Scientist: The target is cytokinin riboside 5'-monophosphate phosphoribohydrolase from Alphaproteobacteria: MANFCVFGGAAKGTSDQFVADAETIGRMLAARGHKLTYGGGRTGLMGAVSGGALDAGGHVHGIIPHFLESLEVGNHKVQELEVVENMHERKAKMYGQADGFIVLPGGLGTMDEWMEVMTWNQLGLLNAPVFVLNTDGYWQALLDMLEHANKTGFIHSKGVFELYIGATPDQLIDLIDGQKRATG

The starting nanobody, numbered sequentially along its chain, is: QVQLVESGGGLVQAGGSLRLSCAASGFISGLHAYAWYRQAPGKEREWVAAILSGVDKARYADSVKGRFTISRDNAKNTVYLQMNSLKPEDTAVYYCNVIEFFGPFDFEQYWGQGTQVTVSA

Here is the predicted structure of the unmutated complex.
């Protein structure tokens, strides 16, 4: 059993495929006995992935700051909804206990979380794999920019750019299974 | 400014144990991480273990997993590295490192002077 921290948008996006893929990832993680940790929201792709895991009987841990819970964004259907005082505490608990990270489509908040865990991996703080769900190529422009930054000398750590990218939930889960098998 | 002082190094026979300490002085008020690194002669410094403030889960390099345990005492502002089942390959200078976070992508690192660990066959 591994704990996966999942980042994703509060919106659903423009294609039904975004929601469908997020739900499927949640279901597949639960079917493998993995715990899902996320920001605790109930809307958009965060709602989809947590809902998929819950529907499949999985354990879901939401971590939400006090000011967001008061805006009725918290998902009270999860087995564990932990309310924290601030964003630093949220990040510490979400990132610090994860065995791996899954990046769903999302906006600036998702990008912030993704880049931050890559930076923390570069610093040796997490030493954990990052899996990117590239539904309909949503992330491709950013992935291209990261490769460009590496080639032009602004990003130097090889570990930061060993991302595991799947175009579909099946591809991504195969990558997750391969890492678990290879590391023991 | 955060200052770090390592202690507990020494000479030990293979299979033995040592406990390293790192006392931090100065004020650390925000999100931070403690880490241990080591550097053998003629080799690059390598990460060994880390623990984030407010989190129970520790992280370890594969080479030390199951043998080393990082822990902290928040009241004493001190981090420890318990090293068991030591091997000659563990011979190195061990450095304490603190990373203090001030915002996204804004951090400072602090390093100790190092403590020598020598494991004889």
């Amino acid at each position: 059993m591994a704990n996966f921290c999942v980042f994703g948008g509060a919106a659903k996006g423009t294609s039904d495929q975004f929601v469908a893929d997020a739900e499927t990832i949640g279901r597949m993680l639960a079917a493998r006995g993995h715990k899902l940790t996320y920001g605790g929201g109930r809307t958009g792709l965060m709602g989809a992935v947590s809902g998929g895991a819950l529907d499949a009987g999985g354990h879901v841990h939401g971590i939400i700051p006090h000011f967001l819970e008061s805006l009725e964004v918290g998902n009270h259907k999860v087995q564990e909804l932990e309310v924290v005082e601030n964003m630093h505490e949220r990040k510490a608990k979400m990132y610090g206990q994860a065995d791996g990270f899954i990046v769903l489509p999302g906006g600036l908040g998702t990008m912030d979380e993704w880049m931050e865990v890559m930076t923390w991996n570069q610093l040796g703080l997490l030493n954990a794999p990052v899996f990117v769900l590239n539904t309909d190529g949503y992330w491709q422009a950013l992935l291209d920019m990261l490769e460009h930054a590496n080639k032009t000398g602004f990003i130097h750590s090889k570990g930061v750019f060993e991302l595991y990218i799947g175009a579909t939930p099946d591809q991504l889960i195969d990558l997750i299974d391969g890492q678990k098998r290879a590391t023991g | 400014q955060v200052q770090l002082v390592e202690s507990g190094g020494g000479l030990v026979q293979a299979g033995g144990s040592l406990r390293l300490s790192c006392a931090a002085s100065g004020f650390i008020s925000g999100l931070h991480a403690y880490a241990w690194y080591r550097q053998a002669p003629g080799k690059e410094r390598e990460w060994v273990a880390a623990i984030l403030s407010g989190v129970d889960k520790a992280r370890y390099a594969d080479s030390v997993k199951g043998r080393f345990t990082i822990s902290r005492d928040n009241a004493k502002n001190t981090v420890y590295l318990q090293m068991n089942s030591l091997k000659p390959e563990d011979t190195a200078v061990y450095y304490c490192n603190v990373i203090e976070f001030f915002g996204p992508f804004d951090f400072e690192q602090y390093w100790g002077q190092g403590t020598q660990v020598t494991v004889s066959a």

Colleague: Every structure and outcome here is a computed prediction, and none comes from a laboratory measurement.

Scientist: What does Lys57Ile + Phe101Gly do to the nanobody?

Colleague: It is predicted to weaken binding. The pair removes a positive charge from CDR2 and an aromatic ring from CDR3. Neither design settles into a reliable position on the target, so contacts cannot explain the difference. The starting sequence remains the baseline.

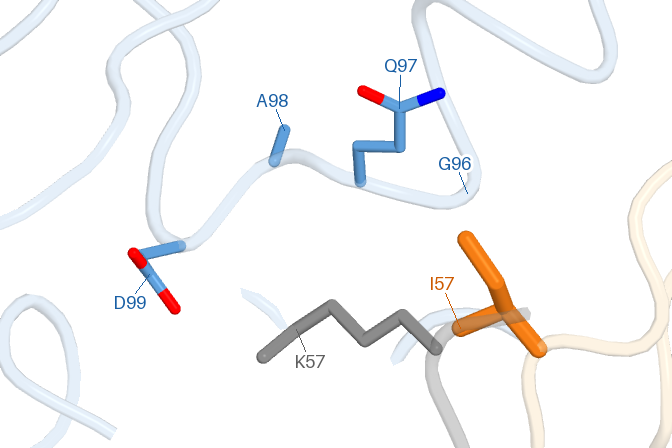
Lys57Ile is shown with target Gly96, Gln97, Ala98 and Asp99, with the old side chain gray, the new one orange and target residues blue. Dashes in these pictures mark polar contacts in a single prediction; the description keeps to bonds found in a majority of the models.

Scientist: And Val55Arg + Phe105His?

Colleague: Predicted binding weakens here too. Hydrophobic side chains in CDR2 and CDR3 become polar, but the nanobody's placement is still too uncertain to say why that matters. Neither mutation is kept.

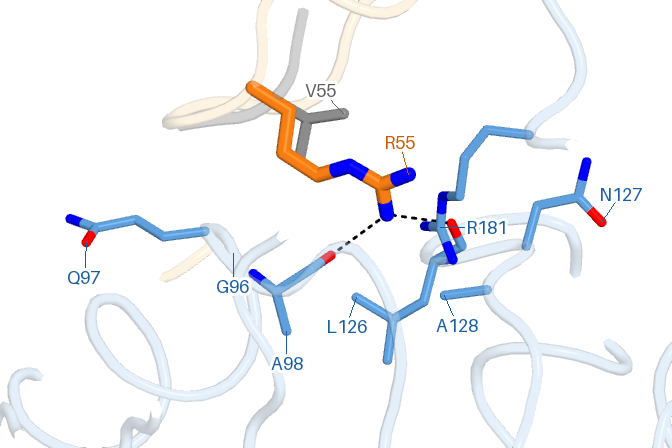
Val55Arg is shown with target Gly96, Gln97 and Leu126, with the old binder laid onto the new pose.

Scientist: How does Gly54Met + Phe107Tyr fare?

Colleague: This pair is predicted to strengthen binding, and it becomes the baseline. A defined interface now appears. In CDR2, Met54 lies against the target's helical His88, Glu89 and Ala92, offering a flexible hydrophobic side chain where glycine had none. In CDR3, Tyr107 rests on target Leu123. Either mutation could be responsible.

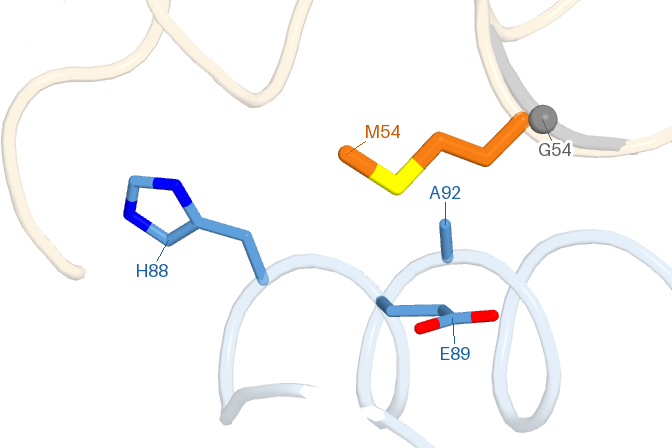
Gly54Met is shown with target His88, Glu89 and Ala92.

Scientist: From there, what about Ala33Gly + Phe101Glu?

Colleague: Binding is predicted to strengthen greatly, so both are carried forward. In CDR1, Ala33 sat against target Leu125, which Gly33 only grazes. Phe101 covered target Trp120, Leu123 and Leu125, whereas Glu101 lies near the target's similarly charged Glu116. Those changes alone hardly explain a gain. However, the binder's Leu52 now reaches Leu125, so removing bulk may let the loops sit differently.

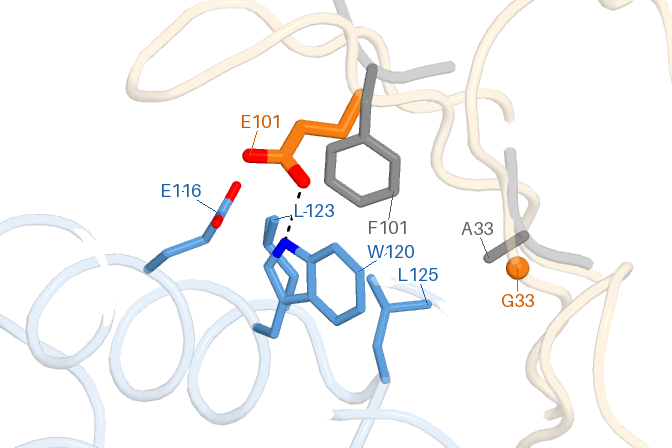
Phe101Glu and Ala33Gly are shown with target Glu116, Trp120, Leu123 and Leu125.

Scientist: What happens with Ala35Gly + Arg59Ser?

Colleague: The prediction is much weaker binding, and the baseline stands. The nanobody loses its defined placement. Ala35 only brushed target Gly124, but Arg59 in CDR2 hydrogen bonded to the backbone of target Tyr95, Gly96, Ala98 and Leu126. Serine is too short to span that stretch, which is a plausible cause, though the trial doesn't isolate it.

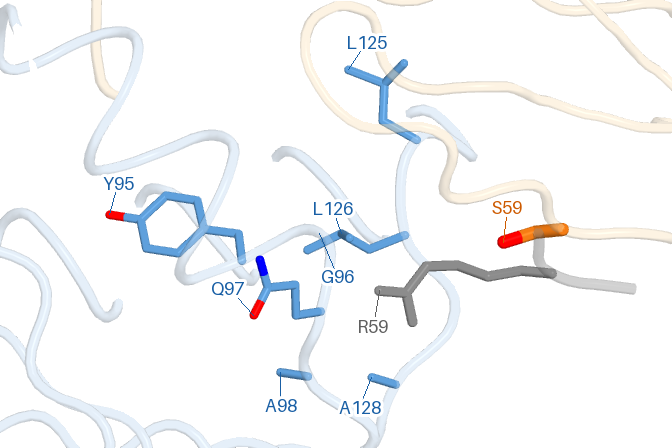
Arg59Ser is shown with target Tyr95, Gly96, Ala98 and Leu126.

Scientist: And the pair Leu31Val + Glu101Trp?

Colleague: It is expected to weaken binding and is set aside. Trp101 removes the like-charge pairing, hydrogen bonds to target Glu116 and lies against Thr119, Trp120 and Leu123. Meanwhile, binder position 31 shifts from target Trp120 to His88 and Ala92, and the binder's Ala50 loses target Leu125. The new contacts may come at the cost of the fit elsewhere.

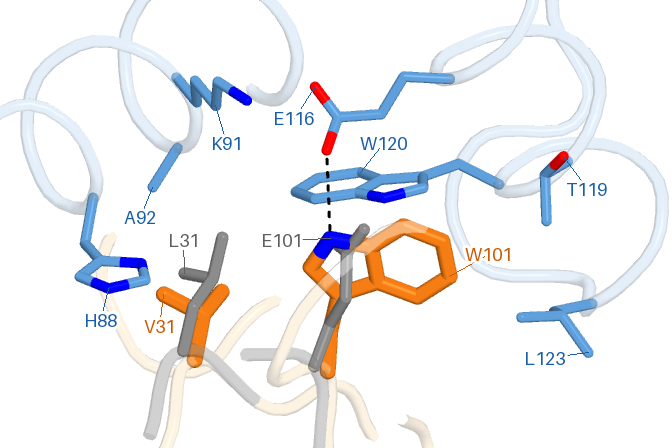
Glu101Trp and Leu31Val are shown with target His88, Ala92, Glu116 and Trp120.

Scientist: Where does Gly33Ser + Pro104Arg lead?

Colleague: To far weaker predicted binding, so the baseline holds. No dependable arrangement of the complex remains. Gly33 lay just within reach of target Leu125, where a polar serine may fit poorly. Pro104 had no consistent target contact, but proline restricts the backbone and could help shape CDR3.

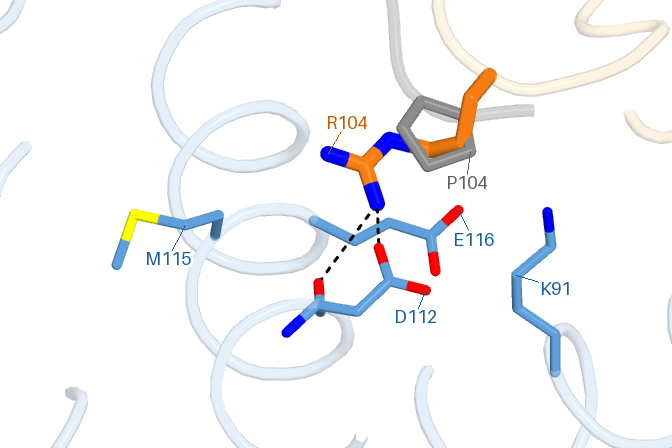
Pro104Arg is shown with target Lys91, Asp112, Met115 and Glu116.

Scientist: What about Lys57Leu + Pro104Ile?

Colleague: These mutations are predicted to weaken binding sharply and are dropped. Leu57 still touches target Gln97, but it cannot make lysine's salt bridge with target Asp99. The binder's Val55 also moves from target Gly96 to Ala92. Ile104, like proline, finds no lasting contact, so both the lost charge and an altered loop shape are candidate explanations.

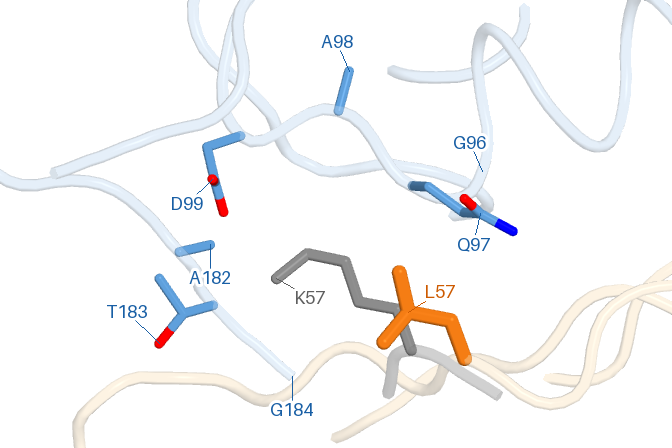
Lys57Leu is shown with target Gly96, Gln97 and Asp99.

Scientist: How does Ala50Val + Gly103Gln compare?

Colleague: Modelled binding is much weaker, leaving the baseline unchanged. Val50 in CDR2 meets target Leu125 as alanine did, but the binder's Arg59 loses its hydrogen bond to the backbone of target Leu126. The branched side chain may nudge that loop away. Neither residue at binder position 103 holds a target contact, although replacing glycine could constrain CDR3.

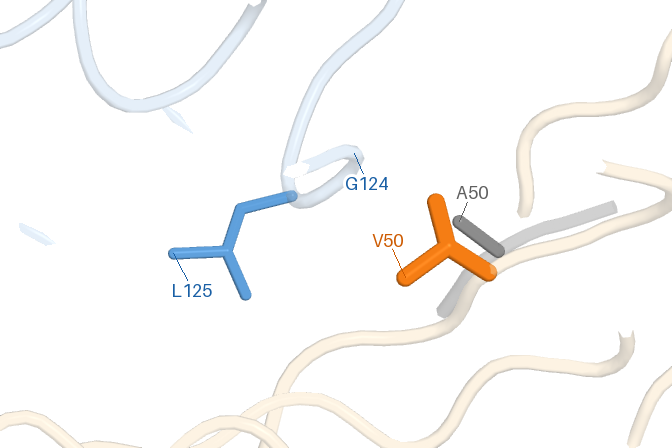
Ala50Val is shown with target Gly124 and Leu125.

Scientist: What is the outcome for Leu31Gln + Tyr107Glu?

Colleague: Predicted binding weakens substantially, and neither is retained. Leu31 leaned on target Trp120, and Tyr107 on target Thr119 and Leu123. With the replacements, the docking becomes uncertain. A polar amide and an acid are probably poor partners for this largely hydrophobic surface.

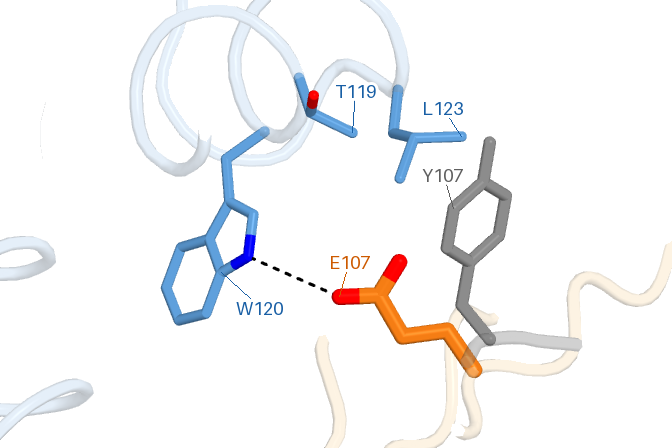
Tyr107Glu is shown with target Thr119, Trp120 and Leu123.

Scientist: And with Gly33Phe + Ala50Phe?

Colleague: A large loss of binding is predicted, so we stay with the baseline. Both small residues bordered target Leu125, and with rings in their place the nanobody has no clear position. Phenylalanine suits leucine chemically, so a shortage of room is the likelier problem.

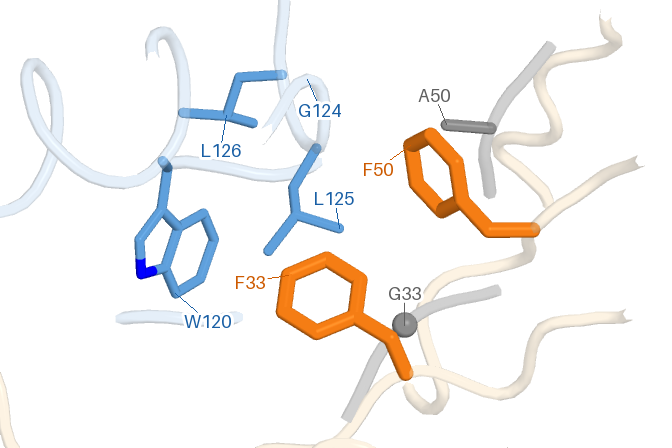
Ala50Phe and Gly33Phe are shown with target Trp120, Gly124, Leu125 and Leu126.

Scientist: What does Leu31Arg + Arg59Lys give?

Colleague: Greatly weakened binding in the prediction, and the pair is discarded. The complex is again poorly defined. Lysine keeps the charge at binder position 59 but lacks arginine's broad guanidinium group, which can hydrogen bond to several backbone carbonyls at once. Arg31 also puts a charge where leucine met target Trp120, so either could contribute.

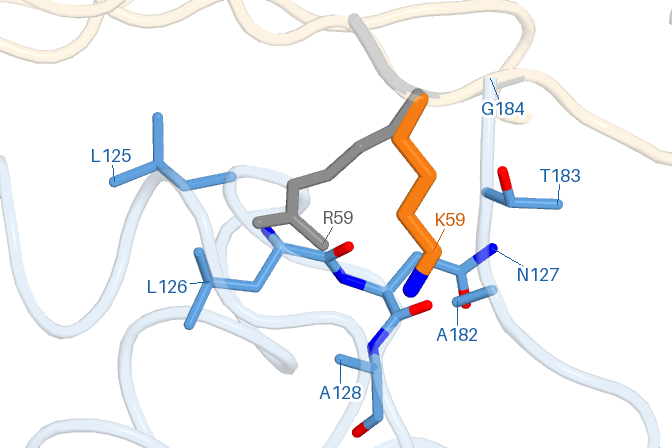
Arg59Lys is shown with target Leu125, Leu126, Asn127 and Ala128, with the variant laid onto the earlier design's pose.

Scientist: How about Lys57Arg + Ile99Val?

Colleague: Predicted binding is essentially unchanged, so the baseline keeps Lys57 and Ile99. Arg57 preserves the contact with target Gln97 and the salt bridge to target Asp99, adding a hydrogen bond to the Gln97 backbone. In CDR3, Val99 touches target Leu125 just as isoleucine did. Preserving the chemistry at both sites seems to be tolerated.

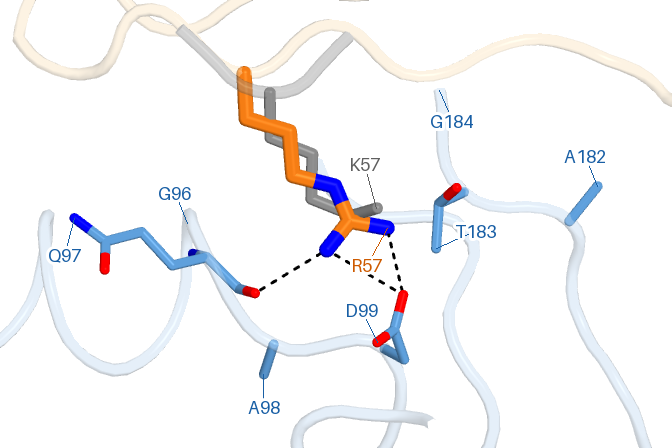
Lys57Arg is shown with target Gln97 and Asp99.

Scientist: What comes of Ala50Leu + Lys57Glu?

Colleague: Binding is predicted to weaken steeply, and these are left behind. The nanobody can no longer be placed reliably. Glu57 would bring a negative charge toward target Asp99, where lysine made a salt bridge, and Leu50 adds bulk beside target Leu125. Repulsion and crowding are both reasonable inferences.

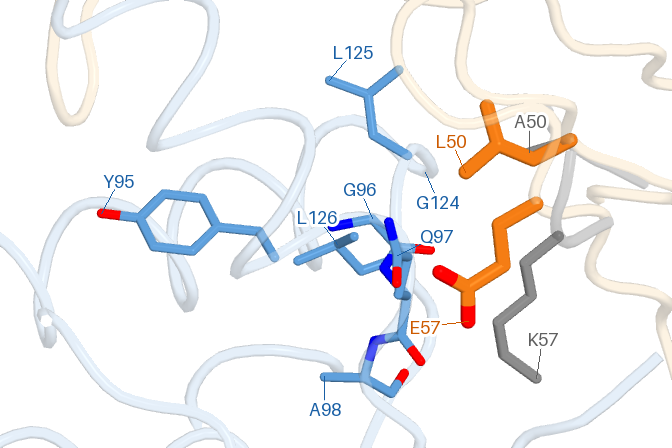
Lys57Glu and Ala50Leu are shown with target Gly96, Gln97 and Leu125.

Scientist: And Leu52Phe + Val55Ala, both in CDR2?

Colleague: Together they are predicted to weaken binding considerably, so the baseline stays. Phe52 keeps leucine's contacts with target Trp120 and Leu125 and adds Tyr95, Gly96 and Leu126. Ala55 retains target Gly96 but gives up Lys93 and Gln97. The binder's Leu31, Lys57 and Ile99 gain contacts, while its framework Trp47 loses target Asn127. The interface may be shifting to accommodate the ring, but the contacts don't clearly account for so large a drop.

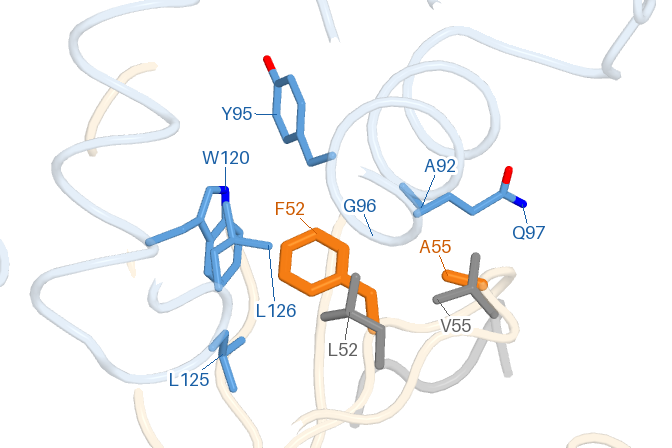
Leu52Phe and Val55Ala are shown with target Tyr95, Gly96, Trp120 and Leu125.

Scientist: What does His32Val + Asn97Met do?

Colleague: It is predicted to strengthen binding and becomes the new baseline. In CDR1, His32 had no stable contact, whereas Val32 nestles against target Trp120 and Leu125, a natural setting for a compact hydrophobic residue. The binder's Leu52 also gains target Gly96. Met97 only skims target Leu123, as asparagine did. The contacts point toward valine, but the pair shares the credit.

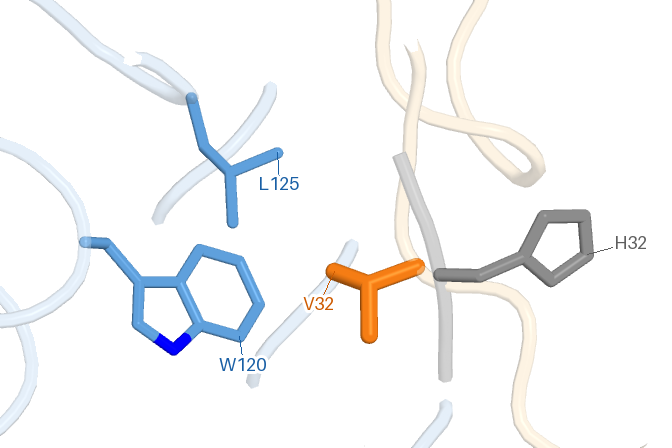
His32Val is shown with target Trp120 and Leu125.

Scientist: And Ile99Met + Tyr107Ile?

Colleague: Much weaker binding is predicted, and neither is adopted. Met99 adds target Trp120 to isoleucine's contacts with Leu123 and Leu125, and the binder's Val55 picks up target Gln97. But in this baseline, Tyr107 hydrogen bonds to target Glu116 and Trp120 while lying against Thr119, Trp120 and Leu123. Ile107 keeps only Leu123. Losing the ring and hydroxyl probably outweighs the added packing.

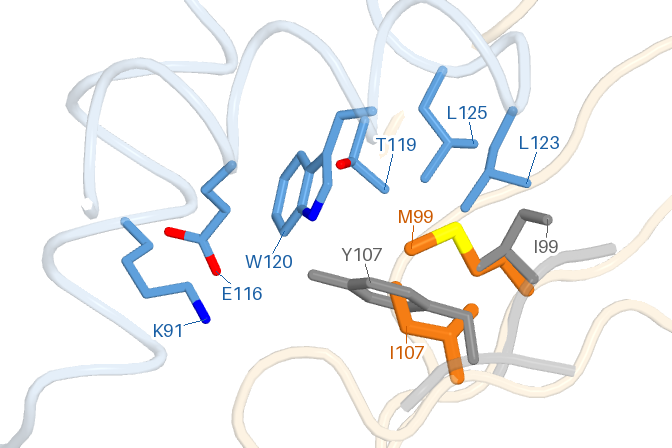
Tyr107Ile and Ile99Met are shown with target Glu116, Thr119, Trp120, Leu123 and Leu125.

Scientist: Which design is best overall?

Colleague: The one carrying His32Val + Ala33Gly + Gly54Met + Asn97Met + Phe101Glu + Phe107Tyr. It has a well-defined modelled interface and is predicted to bind far more strongly than the start. Its sequence is: QVQLVESGGGLVQAGGSLRLSCAASGFISGLVGYAWYRQAPGKEREWVAAILSMVDKARYADSVKGRFTISRDNAKNTVYLQMNSLKPEDTAVYYCMVIEEFGPFDYEQYWGQGTQVTVSA

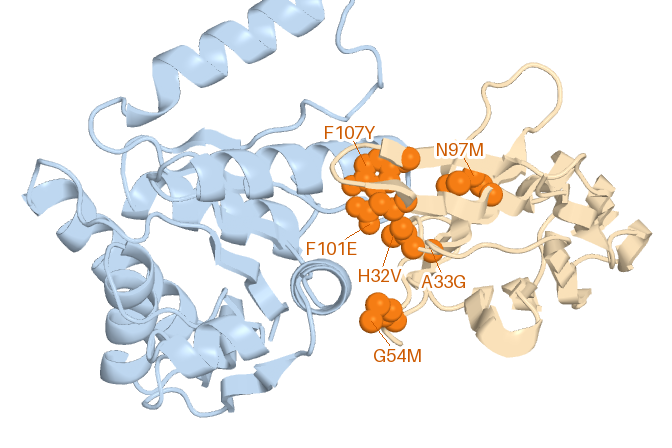
The whole final complex is shown with the target pale blue, the binder pale orange and the side chains that differ from the start as orange spheres.

Scientist: So what does this target want from a binder?

Colleague: The predictions favor closely fitted hydrophobic cover over target Trp120, Leu123 and Leu125, supplied by the binder's Val32, Ala50, Leu52 and Ile99. Tyr107 adds a ring that can also hydrogen bond. Around that core, binder Trp47 hydrogen bonds to the backbone of target Gly124, Met54 and Val55 lie along the helix from target Glu89 to Gly96, and Phe105 covers target Met115 and Glu116.

For polar contacts, they favor arginine at binder position 59 to grip the target backbone, and lysine or arginine at 57 facing target Asp99. In the final design, binder Glu101 forms a salt bridge with target Lys91, though it remains near Glu116.

Since every trial pairs mutations, the cautions for individual positions are inferences. The predictions argue against bulk at binder positions 33, 50 and 52, polar residues at 31, losing the positive charge at 57, and replacing Arg59, Pro104 or Tyr107. They also suggest that extra contacts are worth little if they disturb the existing fit.